# A nanobody against ribosomal protein bL21

The target is bacterial large ribosomal subunit protein bL21: MYAVIESGGKQHRVVEGETLKLEKIDVPTGGSIEFDRVLLIGGDSVKIGTPLVAGGKVTAEVVAHGRHGKIKIVKFNRRKHYRRETGHRQWYTEVKITGITA

The starting nanobody is: QVQLQESGGGSVQAGGSLRLSCVASGSTFSIYTMDWYRQAPGKQRELVAGIRSDGTRYYGDFVKGRFTISRDNAKNTVYLQMDSLKPEDTAVYYCAADLYYSRDYGRDYWGHGTQVTVSS

Computed backbone of the complex, before any changes:
Amino acid sequence: MYAVIESGGKQHRVVEGETLKLEKIDVPTGGSIEFDRVLLIGGDSVKIGTPLVAGGKVTAEVVAHGRHGKIKIVKFNRRKHYRRETGHRQWYTEVKITGITA
Amino acid sequence: QVQLQESGGGSVQAGGSLRLSCVASGSTFSIYTMDWYRQAPGKQRELVAGIRSDGTRYYGDFVKGRFTISRDNAKNTVYLQMDSLKPEDTAVYYCAADLYYSRDYGRDYWGHGTQVTVSS
């Protein structure tokens, strides 16, 4: 069984047990995440959303936080609009899909 | 600017339930990530639950399915349904608002807190 979910403006095709990297969520390891925007659930039969699958939910557990490679952001100084720590933009949250519900 | 008002705290026996509410002022409520934090005496403040503007919900590791966060953008309100309460859930619970899933330095909005007490 797999699902297509929408989170952070992106679509992700996921299966139970798979890990997925998301934009950082300030949740400690062992915390849980629920995705309500399920576009499709597939497997032995297919449920297609219009645009969302009714009752569809994907659950996940936070397994780690990590960093992408550092990127130099010079224009932060120019704007005086300090919208983030540089590390904040480089961080991701890795989650393990724990369930797909129709 | 956002102002937050918590309500629904109180005393309950272990195994009981409470529903916290947090009303936000501001026409842009729907774009904020709304969080609940808690702090017990002598402990650090810790995340309980949060809900993004896209409906993605997340919970701290101690919640273990006992709490449910939800939001009603028409009423500018976020809720925390707390079931199967334990004495270790005793704390002051704070509502917080943040733009874009993560915090920007110096701009978090916080309520003043509501006390939850769970007796054994």

The site centres on the target strand from G30 to F35 and the loop before it, where hydrophobic I25, V27, I33 and F35 lie among acidic E23, D26, E34 and D36. The nanobody's CDR2 runs along this strand, with R57 and Y59 making backbone hydrogen bonds to target E34 and S32. Framework residues L47 and D61 rest on target V27 and G30.

Numbering is sequential along each chain and follows no antibody scheme. All structures, and all effects on binding, are computed rather than measured.

## The CDR2 face and the CDR3 tip

Substituting R to V at position 52 gives a design that ranks far worse than the start. The CDR2 arginine lies against target I25, and with valine there is no reliable pose. A short, branched side chain may lack the necessary reach.

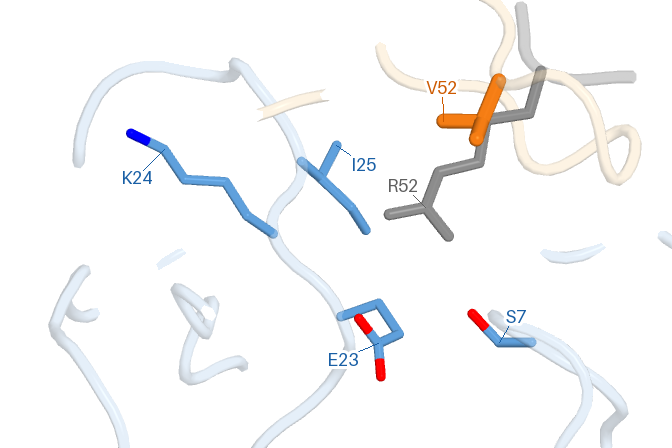
R to V at position 52, old side chain gray and new orange, with target S7, E23, K24 and I25 in blue. These views use one predicted model apiece and draw its polar contacts as dashes; the text goes by what most predictions agree on, which may be fewer bonds.

Y to H at position 58, together with Y to W at position 101, also ranks far worse. Binder Y58 covers target I25, V27 and I33, while Y101 in CDR3 only grazes target E23. The variant cannot be placed confidently. A more polar ring on the hydrophobic patch is a plausible cause, though the tryptophan could contribute.

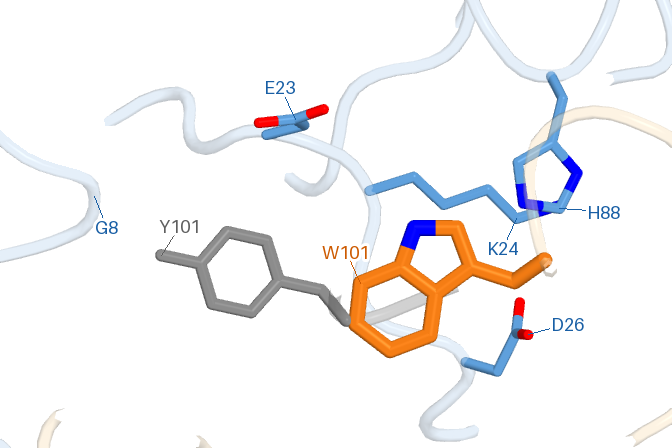
Y to W at position 101, overlaid on the earlier pose near target E23, K24 and D26.

With S to T at position 102, the ranking is about the same. Neither side chain keeps steady contact with the target, and the start remains the incumbent, the best design so far.

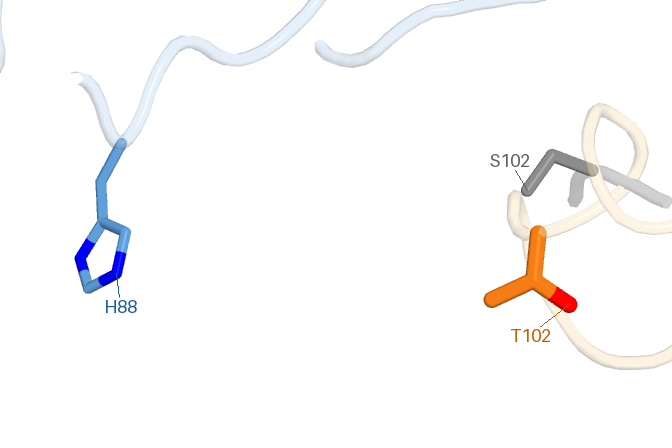
S to T at position 102, with target H88.

D to Y at position 54 ranks worse. The CDR2 aspartate hydrogen-bonds to the backbone of target G8, and the pose becomes uncertain with tyrosine. A bulky ring probably cannot reproduce that short polar contact.

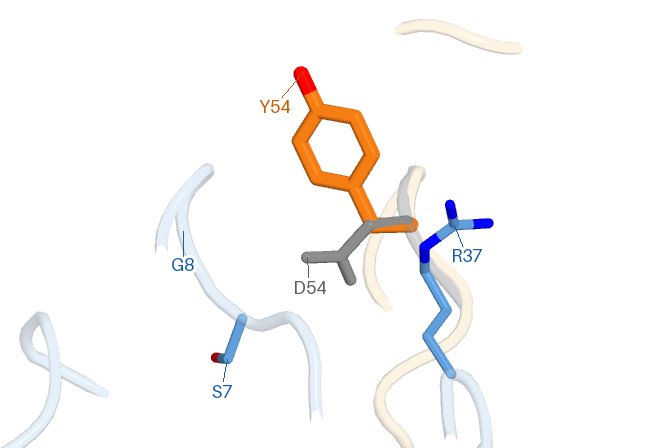
D to Y at position 54, with target S7, G8 and R37.

Pairing T to N at position 56 with Y to T at position 101 ranks far worse. Binder T56 sits against target F35, Y101 brushes target E23, and the variant has no dependable placement. Losing threonine's methyl beside the phenyl ring may matter, but the two effects cannot be separated.

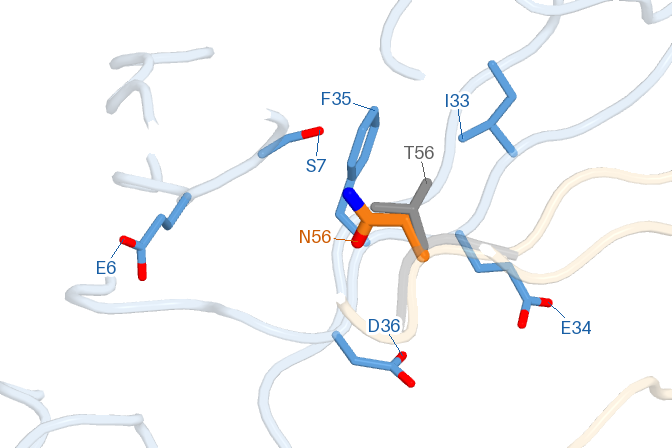
T to N at position 56, overlaid on the earlier pose near target E34, F35 and D36.

## CDR3 and the polar contacts

Y to K at position 101 ranks better and becomes the incumbent. Where tyrosine scarcely reaches target E23, lysine packs against it. A flexible, positive side chain plausibly suits this acidic edge, although no salt bridge is seen.

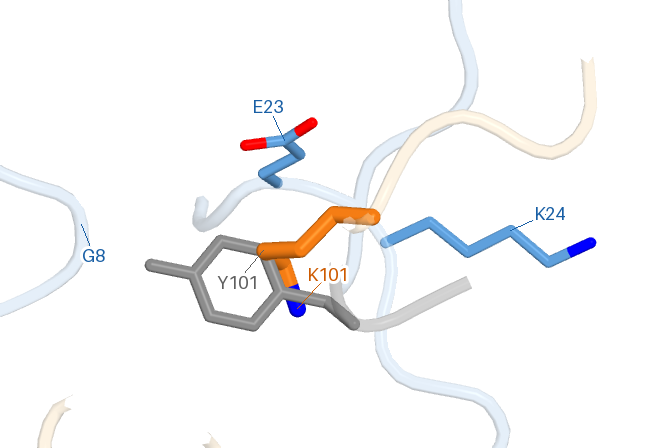
Y to K at position 101, with target G8, E23 and K24.

A design with Y to R at both positions 100 and 105 ranks better again, and both arginines are kept. Position 100 has no stable target contact before or after, and position 105 gains only a glancing one with target D26. The contacts explain little, though longer-range attraction to the acidic site may contribute.

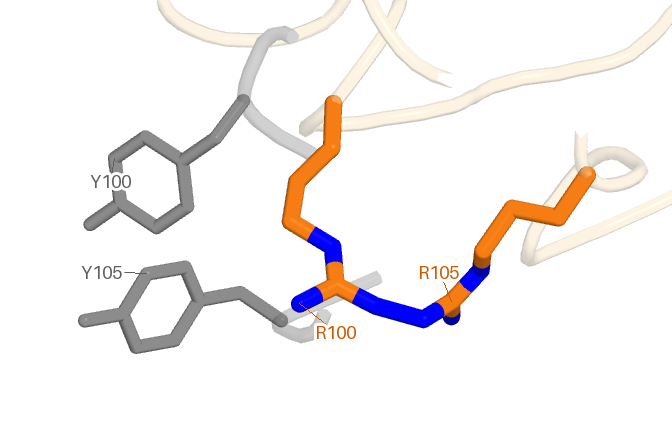
Y to R at positions 100 and 105, with the old binder laid onto the new pose and no target residue near enough to draw.

R to K at position 57 plus L to N at position 99 ranks about level with the incumbent, so neither is kept. Binder R57 forms salt bridges with target E34 and D36. Lysine retains the D36 bridge and the backbone bond to E34, which apparently suffice. Position 99 makes no lasting contact either way.

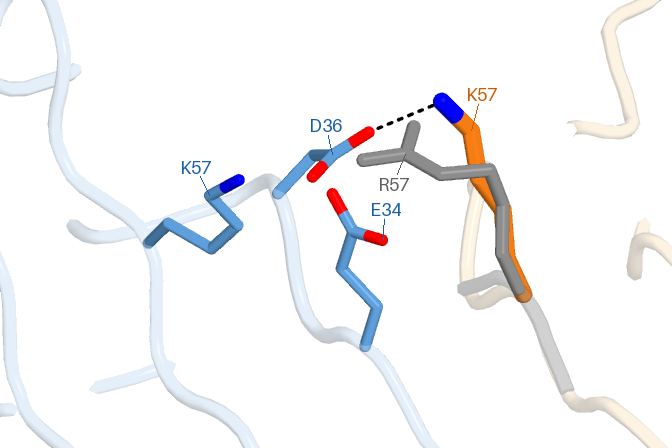
R to K at binder position 57, with target E34, D36 and K57.

D to N at position 104 leaves the ranking essentially unchanged, and the incumbent stands. A faint contact with target W91 disappears, suggesting that neither it nor the binder's negative charge here matters much.

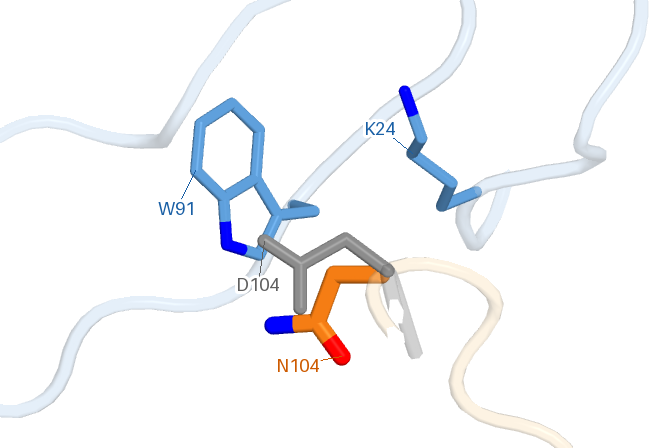
D to N at position 104, with target K24 and W91.

Combining D to T at position 54 with D to Q at position 104 ranks worse. Threonine trades the hydrogen bond to target G8 for a slight touch on target R37, and glutamine loses the brush with target W91. Position 54 is the likelier culprit, since tyrosine there also ranks worse and position 104 tolerates an amide.

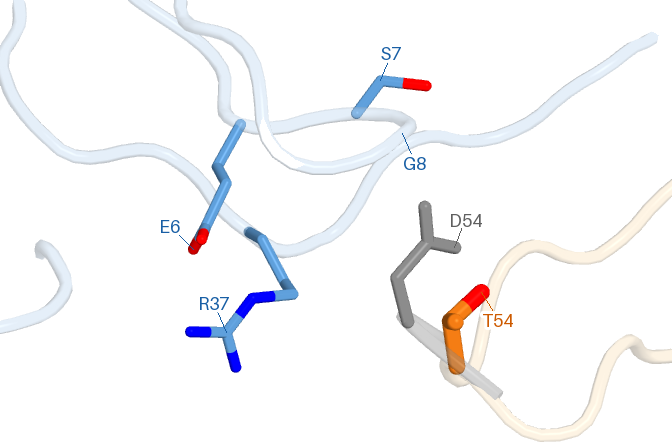
D to T at position 54, with target S7, G8 and R37.

## CDR2 along the target strand

G to S at position 55 with Y to I at position 58 ranks better, giving a new incumbent. Serine, like glycine, only skims target E34 and D36. Isoleucine keeps the tyrosine's contacts with target V27 and I33 but gives up I25. An aliphatic side chain may fit that pair more snugly, though neither substitution is tested alone.

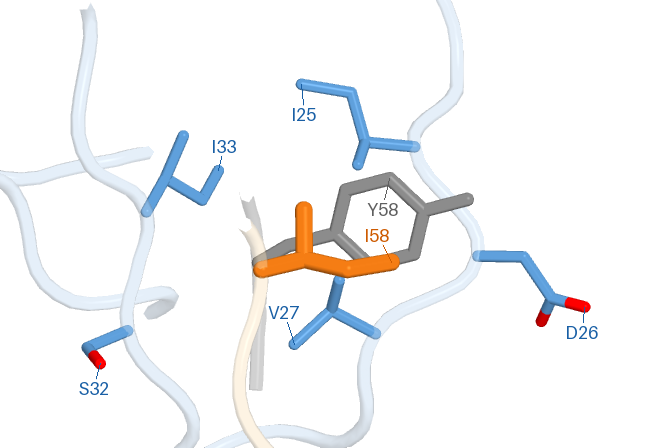
Y to I at position 58, with target I25, V27 and I33.

S to G at position 55, alongside R to Y at position 57, ranks far worse. Binder S55 is peripheral, but R57 bonds to the backbone of target E34 and pairs with the charges of E34 and D36, despite the target's own K57 nearby. No convincing pose emerges for the variant, probably because tyrosine can form neither salt bridge.

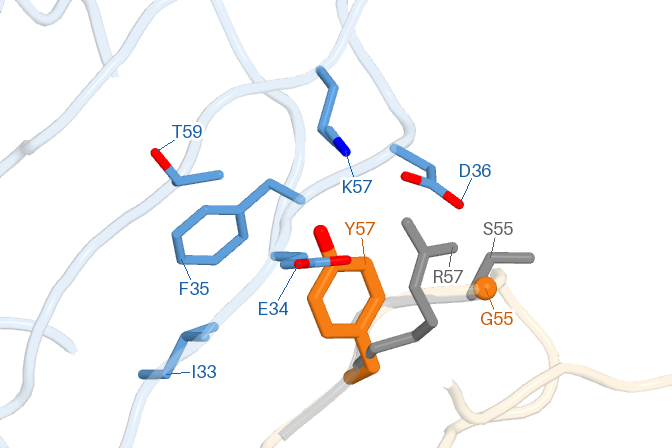
S to G at position 55 and R to Y at position 57, overlaid on the earlier pose near target E34, D36 and K57.

When T to R at position 56 accompanies R to Y at position 57, the design again ranks far worse. The substitutions replace the residues that meet target F35 and its flanking acids, and the pose is unresolved. An arginine one place along seems no replacement for binder R57, perhaps because neighbouring side chains in a strand point opposite ways.

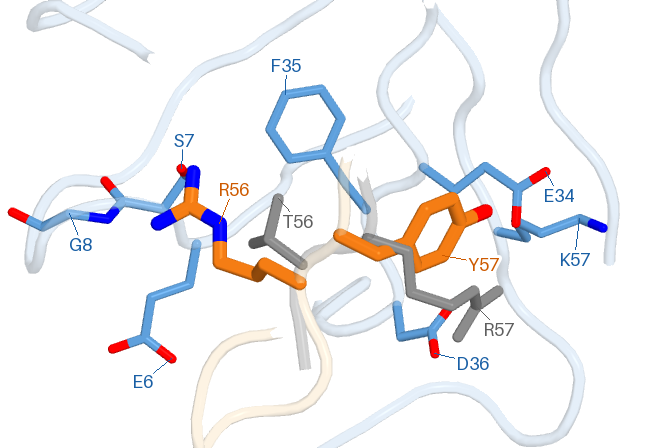
T to R at position 56 and R to Y at position 57, overlaid on the earlier pose near target E34, F35 and D36.

S to G at position 55 with Y to W at position 59 ranks better, and both carry forward. Tryptophan preserves the backbone bond to target S32 and the contact with E34, and now also lies against S32. Position 55 stays marginal, while binder R57 loses its salt bridge to target D36. The larger ring's coverage may outweigh that loss, although the restored glycine could also help.

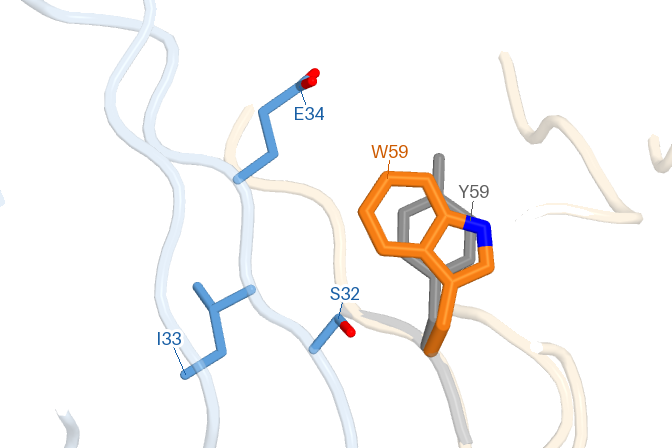
Y to W at position 59, with target S32, I33 and E34.

R to N at position 57 and R to Y at position 103 together rank far worse. In the incumbent these arginines form salt bridges with target E34 and E23 respectively, and without them the nanobody has no clear placement. Lost charge pairing is the likely reason, though each position's share is unknown.

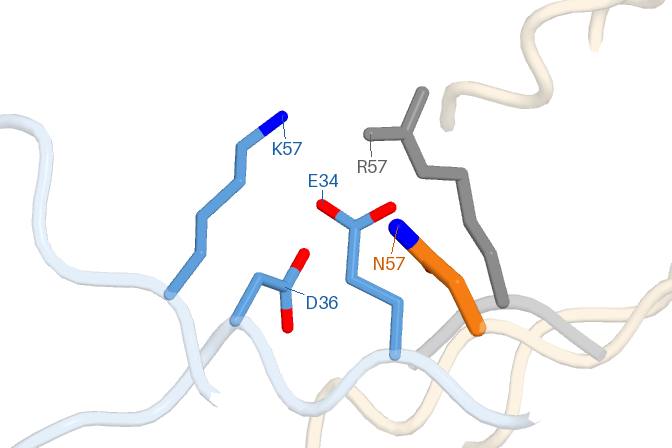
R to N at binder position 57, with target E34, D36 and K57.

A design carrying R to E at position 52 and T to L at position 56 ranks far worse too. Binder R52 by now only grazes target S7 and I25, while T56 still meets target F35. The variant's pose is uncertain. Glutamate may be repelled by the acidic site, or leucine may crowd the phenyl ring.

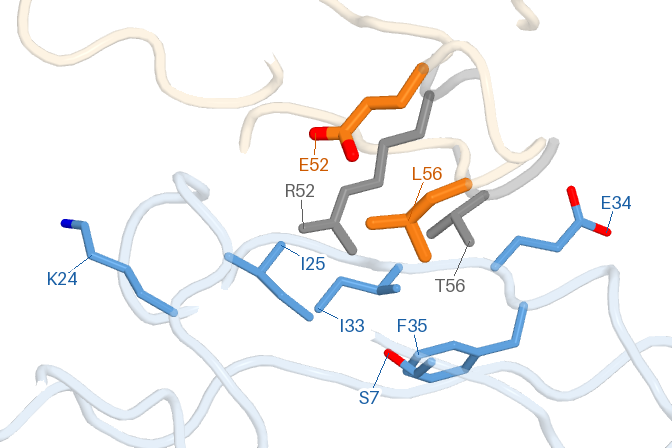
R to E at position 52 and T to L at position 56, with target S7, I25 and F35.

## The whole interface

The best design overall is: QVQLQESGGGSVQAGGSLRLSCVASGSTFSIYTMDWYRQAPGKQRELVAGIRSDGTRIWGDFVKGRFTISRDNAKNTVYLQMDSLKPEDTAVYYCAADLRKSRDRGRDYWGHGTQVTVSS

It carries Y to I at position 58, Y to W at position 59, Y to K at position 101, and Y to R at positions 100 and 105. It ranks far better than the start, and its interface is predicted with moderate confidence.

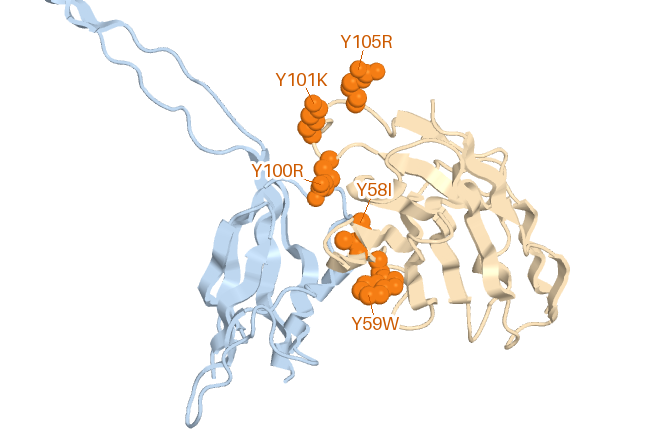
The final complex, target pale blue and binder pale orange, with side chains that differ from the start as orange spheres.

The predictions favor a CDR2 that pairs its backbone with target E34 and S32 through positions 57 and 59. Along it, they favor threonine at 56 against target F35, a long positive side chain at 57 for the acids, a hydrophobic one at 58 on target V27 and I33, and a large aromatic at 59. Framework L47 covers target V27 and P28, and D61 meets target G30. A positively charged CDR3 is also preferred, with R103 and R107 forming salt bridges to target E23 and D26.

The predictions argue against replacing binder R52 or D54. On the less direct evidence of paired substitutions, they also disfavor changing T56, putting histidine at 58, or removing the positive charge at 57 or 103.